Mutating a nanobody against a bacterial transporter protein

The target is a bacterial NitT/TauT family transport system ATP-binding protein.

Target sequence: MTSSEPIISLKQVSKSFGKAGAASSYVAVDGLDLQIGQGQMLALLGKTGCGKSTIFNMIAGLTEPTSGIVTVDGRNPFREFDSFRGRIAIVFQNDRLLPWRTAIQNVELGLEMLDIPAEKRRATAMQWLTTLGLRGHENDYPHALSGGMRQRVSIARAFATDANILLCDEPFSALDEMTGRALRAEFARLVKQNGKTAVFITHSINEALEIGDRIVVLKRPANIAVDLPLTAATTDVEKEKIRGQIQGVLAA

Starting nanobody, numbered sequentially rather than by an antibody scheme: QVQLVESGGGLVQAGGSLRLSCAASGRTFSNLIMGWFRQAPGKEREFVAAIIWTLLLPYYADSVKGRFTISRDNAKNTVYLQMNSLKPEDTAVYYCAAQVELLDLEDPNNVDYWGQGTQVTVSS

Predicted complex (target, then binder):
Amino acid sequence: MTSSEPIISLKQVSKSFGKAGAASSYVAVDGLDLQIGQGQMLALLGKTGCGKSTIFNMIAGLTEPTSGIVTVDGRNPFREFDSFRGRIAIVFQNDRLLPWRTAIQNVELGLEMLDIPAEKRRATAMQWLTTLGLRGHENDYPHALSGGMRQRVSIARAFATDANILLCDEPFSALDEMTGRALRAEFARLVKQNGKTAVFITHSINEALEIGDRIVVLKRPANIAVDLPLTAATTDVEKEKIRGQIQGVLAA
Amino acid sequence: QVQLVESGGGLVQAGGSLRLSCAASGRTFSNLIMGWFRQAPGKEREFVAAIIWTLLLPYYADSVKGRFTISRDNAKNTVYLQMNSLKPEDTAVYYCAAQVELLDLEDPNNVDYWGQGTQVTVSS
């Protein structure tokens, strides 16, 4: 019986920082094995400094491992860099919108960099703004948008390039609870409806339990302390047991 | 080892335009996060712009937004800075910069490779 090949694979991955010959080097990731299936929404949790950002950057092709193998969407992102263009999109905690561009012009940005013709990129950007409830605001500059609306534009930008993989760095933590809750639910729905694979870094256990279909908790140096699936069948009682387990690991 | 060589600096009248180029050479340059910093007399180096090619995202300092455009030609291993609507305040030595890993883009201490710099002078 063959299993599905993962869309993201880290095999025996280690990463050390520090100069050769220094008194000591800093080990950020130590022999990590992590495979992420196509269509998974993985929540990545851990204390500050546990290596979450290092793993995130390795998947994005921005930090090469010291040893081990990283494969993303069938490619080594460190050797096949040019063919990797447009295969990952990122959602940041801060929206990072270009303030001199309107909402639709911000959503078009990745398509422009992929040399998509203006007619097609504008149509695609308009579709995503409409999907995210921003019809009528397409010509607004970021200063005229609320924090929630700005993050919706940022999400539209990430979806517009049709990347298979979404990497999210605390994408909801800058929003108030009510706005963040609504946007989390909508984001999770869109990821699933569009068949995307998502990895999102969060410090919020509640967020991970609400929208992740898998929770991974890292310990320092980055290695897996908890790896648990979540499904529609997971009961509230089971979620409370999972919360307690995660809380115990993070308190250690 | 990566070498960065800038060109395109010079003297220009306020309101004018210049295009800076930075040619990169080295075995890892295709994965580099490339950008520009500048240093005016008596000031510290300040971030101008950077591009993270895998993420298709440019980044700009507030002072240059809407006037400067960063781009990259991977076939030529070259990063460009198109500078429009130049002001006397843009007068500085412009340095090509490269980081091997994604860290705070605005912190010059995170830069792994610097070019030699090219002078841009904007007259009133």
């Amino acid at each position: 019986m063959t299993s599905s090949e993962p869309i993201i694979s880290l095999k025996q991955v280690s990463k050390s920082f520090g100069k050769a010959g220094a008194a000591s080097s800093y080990v950020a990731v130590d022999g990590l094995d992590l495979q992420i299936g196509q269509g998974q929404m993985l929540a990545l949790l851990g204390k500050t400094g546990c290596g979450k950002s290092t793993i995130f950057n390795m998947i994005a092709g921005l930090t090469e491992p010291t040893s081990g193998i990283v494969t993303v969407d069938g490619r080594n992102p460190f050797r096949e860099f040019d063919s990797f263009r447009g295969r990952i999109a990122i959602v940041f905690q801060n929206d990072r919108l270009l303030p001199w561009r309107t909402a639709i012009q911000n959503v078009e940005l990745g398509l422009e960099m992929l040399d998509i013709p203006a007619e097609k990129r504008r149509a695609t950007a308009m579709q995503w703004l409409t999907t995210l409830g921003l019809r009528g605001h397409e010509n607004d500059y970021p200063h005229a948008l609320s924090g929630g609306m700005r993050q919706r534009v940022s999400i539209a930008r990430a979806f517009a390039t049709d990347a298979n993989i979404l990497l999210c760095d605390e994408p909801f933590s800058a929003l108030d609870e009510m706005t963040g809750r609504a946007l989390r639910a909508e984001f999770a729905r869109l990821v699933k409806q569009n068949g995307k694979t998502a990895v999102f870094i969060t410090h919020s256990i509640n967020e991970a339990l609400e929208i992740g279909d898998r929770i991974v908790v890292l310990k320092r140096p980055a290695n897996i302390a908890v790896d648990l699936p979540l499904t529609a069948a997971t009961t509230d009682v089971e979620k409370e047991k999972i919360r307690g387990q995660i809380q115990g690991v993070l308190a250690a | 080892q990566v070498q960065l060589v800038e060109s395109g600096g010079g003297l220009v009248q306020a309101g004018g335009s210049l295009r800076l180029s930075c040619a990169a050479s080295g075995r890892t340059f295709s994965n580099l996060i490339m950008g520009w910093f500048r240093q005016a007399p008596g000031k510290e180096r300040e971030f101008v712009a950077a591009i993270i090619w895998t993420l298709l995202l440019p980044y700009y300092a507030d002072s240059v937004k809407g006037r400067f455009t960063i781009s990259r030609d991977n076939a030529k291993n070259t990063v460009y800075l198109q500078m429009n609507s130049l002001k006397p305040e843009d007068t500085a030595v412009y340095y090509c910069a490269a980081q091997v890993e994604l860290l705070d883009l605005e912190d010059p201490n995170n830069v792994d490779y610097w070019g030699q710099g090219t002078q841009v002078t904007v007259s009133s």

Every structure and change in binding here is a computational prediction, unconfirmed by measurement.

The first mutant is P58L, in the nanobody's CDR2, where Pro58 only grazes the target's Leu98, Leu109 and Met113. This variant is predicted to gain a great deal of affinity, and it becomes the reference. Leu58 packs against target Leu109, though the neighboring Leu55 and Leu57 each lose a contact. The longer side chain probably reaches a hydrophobic surface that proline cannot cover.

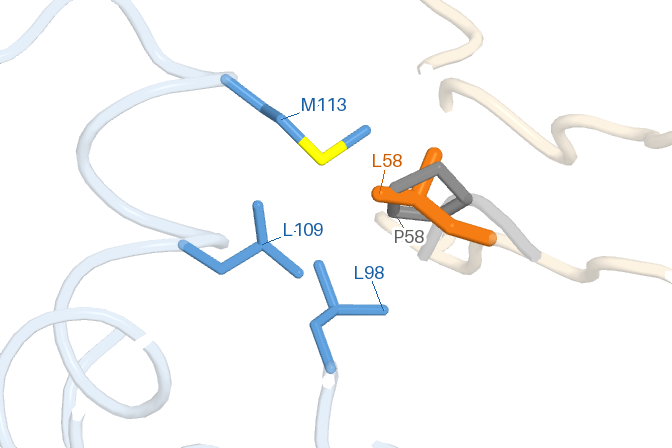
P58L beside target Leu98, Leu109 and Met113, with the old side chain in gray, the new one in orange and target residues in blue. Each close-up shows one of several predicted models, with close polar atoms joined by dashes; the text goes by what most predictions agree on, which may be fewer bonds.

L55V shortens a CDR2 leucine that rests on the target's Leu62, Phe81 and Ile88. The predicted consequence is weakened binding, so Leu55 stays. Valine keeps target Leu62 and Ile88 and picks up Ala60 and Ile90, but loses Phe81. Its shorter, beta-branched shape may fit this hydrophobic pocket less well.

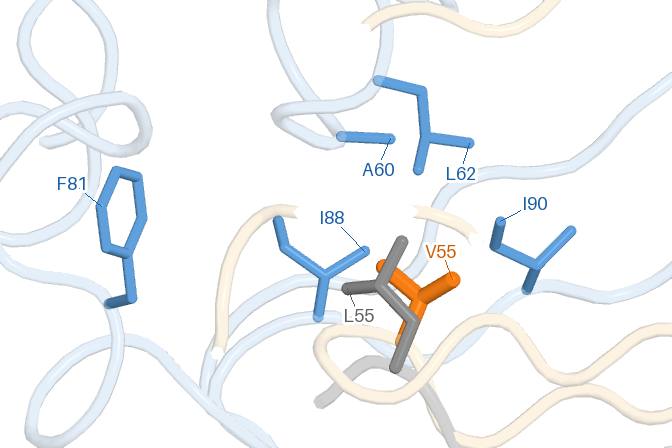
L55V with target Ala60, Leu62, Phe81, Ile88 and Ile90.

In CDR1, S30N replaces a serine lying against target Phe81. Should it be adopted, the target is expected to be held about equally tightly, and the reference is unchanged. Asparagine meets the same ring. Other contacts shift, and the salt bridge from nanobody Glu101 to target Lys15 drops out, with no apparent net effect.

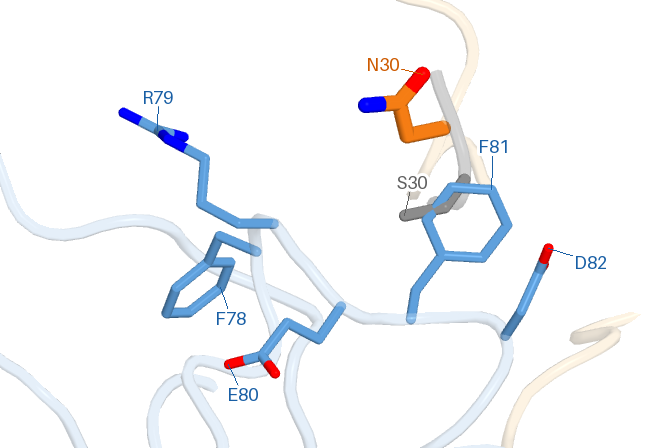
S30N with the target stretch from Phe78 to Asp82.

L56Y alters a CDR2 leucine that packs against the target's Gly110, Met113, Leu114 and Thr161. The mutant is predicted to lose much of its affinity and is set aside. Tyrosine still reaches target Gly110 and Met113, but not the other two. Its length and polar tip may be hard to accommodate against this largely nonpolar helix.

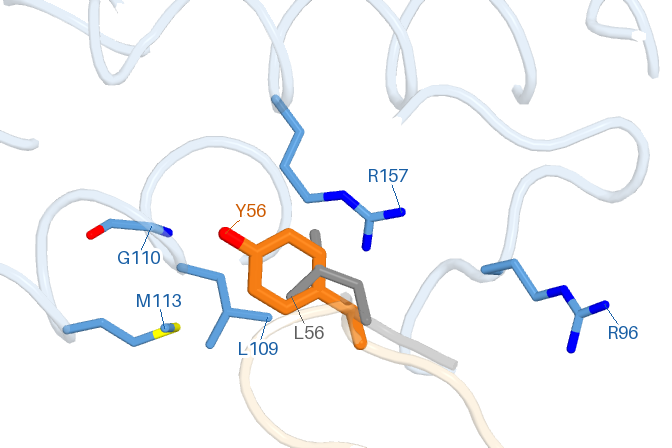
L56Y, with the old binder laid onto the new pose, among target Arg96, Leu109, Gly110, Met113 and Arg157.

L55K puts a positive charge in place of the leucine touching target Leu62, Phe81 and Ile88. The computed result is greatly weakened binding, and leucine is kept. The mutant cannot be placed reliably on the target, so its contacts are unknown. The cost of burying a charge among greasy side chains is a plausible cause.

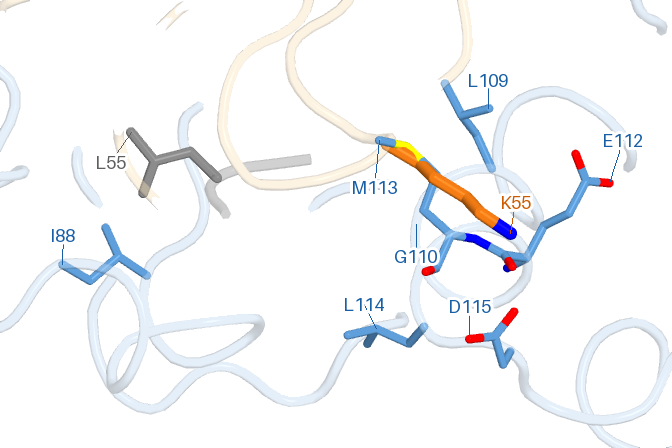
L55K, laid onto the earlier design's pose, with target Ile88, Leu109, Gly110 and Glu112 to Asp115.

Y59P changes a CDR2 tyrosine that, in the reference, only brushes the target's Phe92 and Arg96. With this mutation, the target is expected to be held far more weakly, so Tyr59 remains. Proline makes no lasting contact, and nanobody Ile52 comes away from target Leu62. Such light contacts hardly explain the loss. More likely, proline's rigid ring and missing amide hydrogen disturb the backbone supporting the loop.

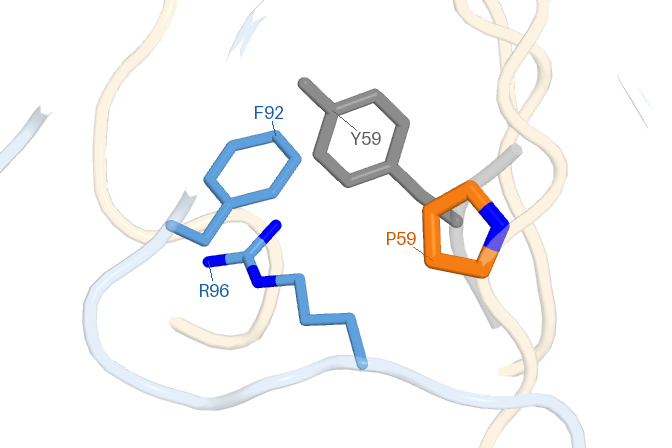
Y59P with target Phe92 and Arg96.

T54G strips the side chain from a CDR2 threonine packed against target Phe81, Phe84 and Arg85. The variant is predicted to keep about the same affinity, and the reference stands. Glycine only skims those residues and target Gly86, which suggests that the threonine side chain contributes little.

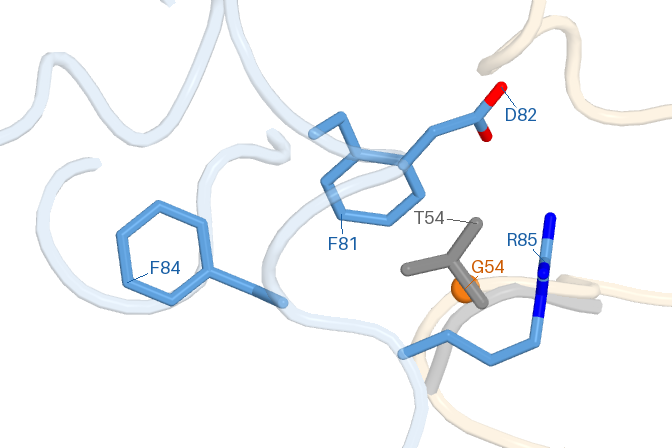
T54G with target Phe81, Asp82, Phe84 and Arg85.

In CDR3, V100K replaces a valine in glancing contact with target Phe78. The modelled effect is strengthened binding, and P58L/V100K becomes the reference. Lys100 merely grazes target Leu62, so the contacts do not explain the gain. A mostly exposed position may simply suit a charged residue better than a hydrophobic one.

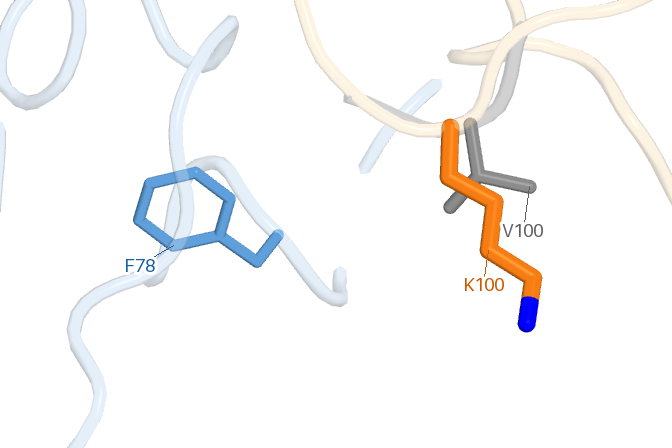
V100K with target Phe78.

L56F revisits the leucine that now touches the target's Arg85, Gly86, Gly110, Met113, Leu114 and Thr161. If it is adopted, the predicted grip on the target stays about the same, so Leu56 is retained. Phenylalanine keeps all those partners except Arg85. A ring evidently fits, which points to the hydroxyl as tyrosine's problem, although that mutant was made on an earlier reference.

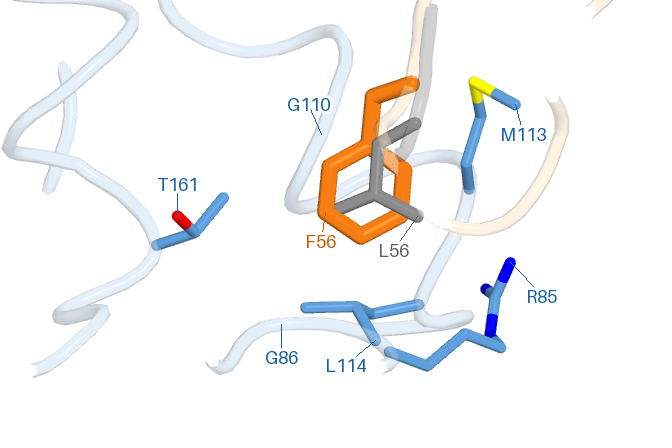
L56F with target Arg85, Gly86, Gly110, Met113, Leu114 and Thr161.

L32P changes a CDR1 leucine that has no consistent contact with the target. This variant is predicted to gain affinity, and P58L/V100K/L32P becomes the reference. Pro32 packs against target Phe81, while nanobody Asn31 lets go of that ring and Trp53 loses a backbone hydrogen bond to target Arg85. Proline often sits well on an aromatic ring, and it may also steady the loop.

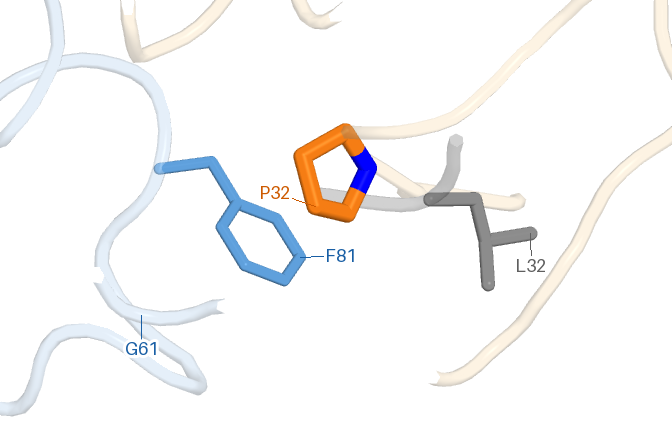
L32P with target Gly61 and Phe81.

S30I offers a hydrophobic side chain where the nanobody's serine meets target Phe81. The expected consequence is preserved binding, and Ser30 stays. Isoleucine touches the same ring and nothing new. With serine, asparagine and isoleucine faring alike, this position seems undemanding.

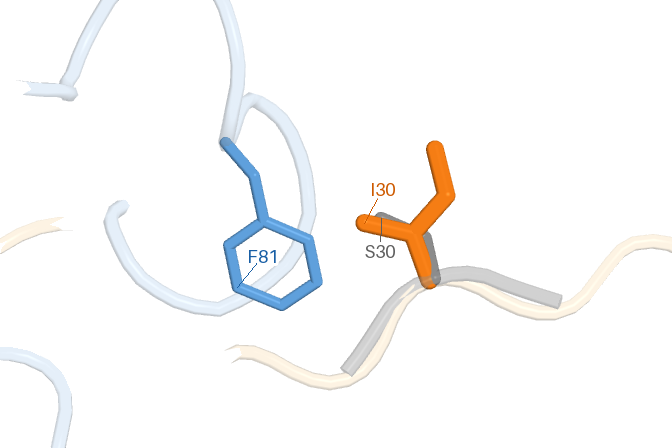
S30I with target Phe81.

E101D shortens the CDR3 glutamate that forms a salt bridge with target Lys15. In the model, the mutant holds the target about as tightly as before, leaving the reference in place. Aspartate keeps the bridge, packs against target Thr63 and hydrogen-bonds to the backbone of Glu64. Small losses at nanobody Leu55 and Leu56 may offset these additions.

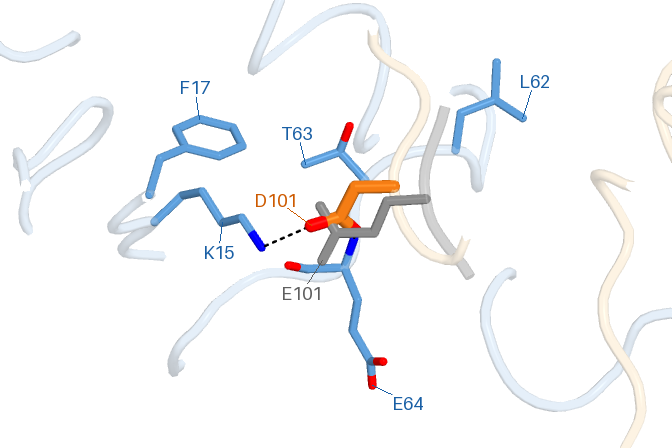
E101D with target Lys15, Phe17, Leu62, Thr63 and Glu64.

T54Y enlarges the threonine that now packs against target Phe81 and Phe84 and makes a backbone-to-backbone hydrogen bond with Gly86. The variant is predicted to roughly match the reference's affinity and is not carried forward. Tyrosine keeps those interactions, adds packing against target Leu62 and Arg85, and hydrogen-bonds to the backbone of Ala60 and Gly61. Its neighbors in CDR2 give up some packing, however. Since glycine also changes little, side-chain size seems unimportant here.

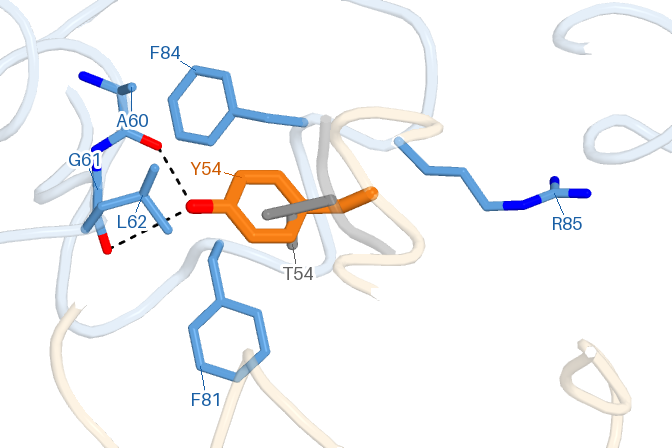
T54Y with target Ala60, Gly61, Leu62, Phe81, Phe84 and Arg85.

L55F puts a ring in place of the leucine now nestled among the target's Ala60, Leu62 and Ile88. The predicted outcome is much weaker binding, so leucine remains. Phenylalanine keeps these partners and adds target Ile90, but nanobody Thr54 loses target Phe81, and Leu56 loses Gly86 and Thr161. The ring may be too bulky, nudging the loop out of position.

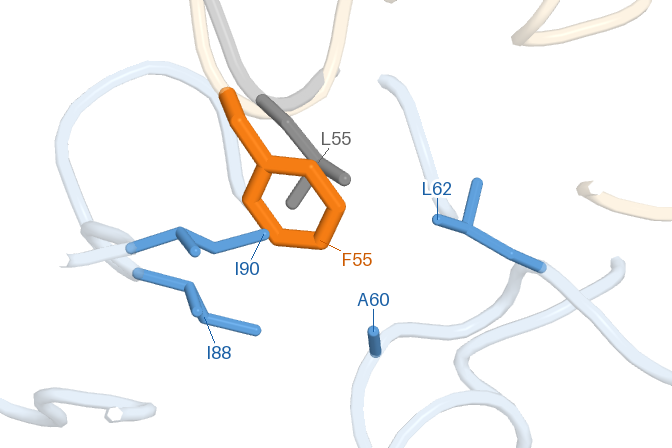
L55F with target Ala60, Leu62, Ile88 and Ile90.

The best design overall is P58L/V100K/L32P, which has a confidently modelled interface and is predicted to bind far better than the starting nanobody.

Final sequence: QVQLVESGGGLVQAGGSLRLSCAASGRTFSNPIMGWFRQAPGKEREFVAAIIWTLLLLYYADSVKGRFTISRDNAKNTVYLQMNSLKPEDTAVYYCAAQKELLDLEDPNNVDYWGQGTQVTVSS

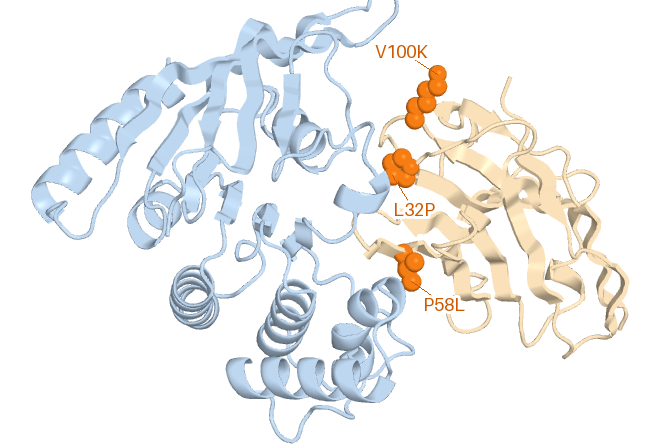
The final complex, with the target in pale blue, the nanobody in pale orange and the side chains that differ from the start as orange spheres.

For this target, the predictions favor a hydrophobic CDR2 with well-fitted side chains. Nanobody position 55 prefers leucine against target Ala60, Leu62 and Ile88. Position 56 takes leucine or phenylalanine against the target helix bearing Gly110, Met113 and Leu114, and position 58 favors leucine beside Leu109 and Met113. Outside CDR2, proline at 32 suits target Phe81, either acidic residue at 101 pairs with target Lys15, and lysine is preferred to valine at 100 for reasons that remain unclear. Positions 30 and 54 tolerate variety.

The predictions argue against a smaller, bulkier or charged residue at 55, tyrosine at 56 and proline at 59. They also suggest judging a side chain by how the whole loop sits, since extra contacts at one position can come with losses next door.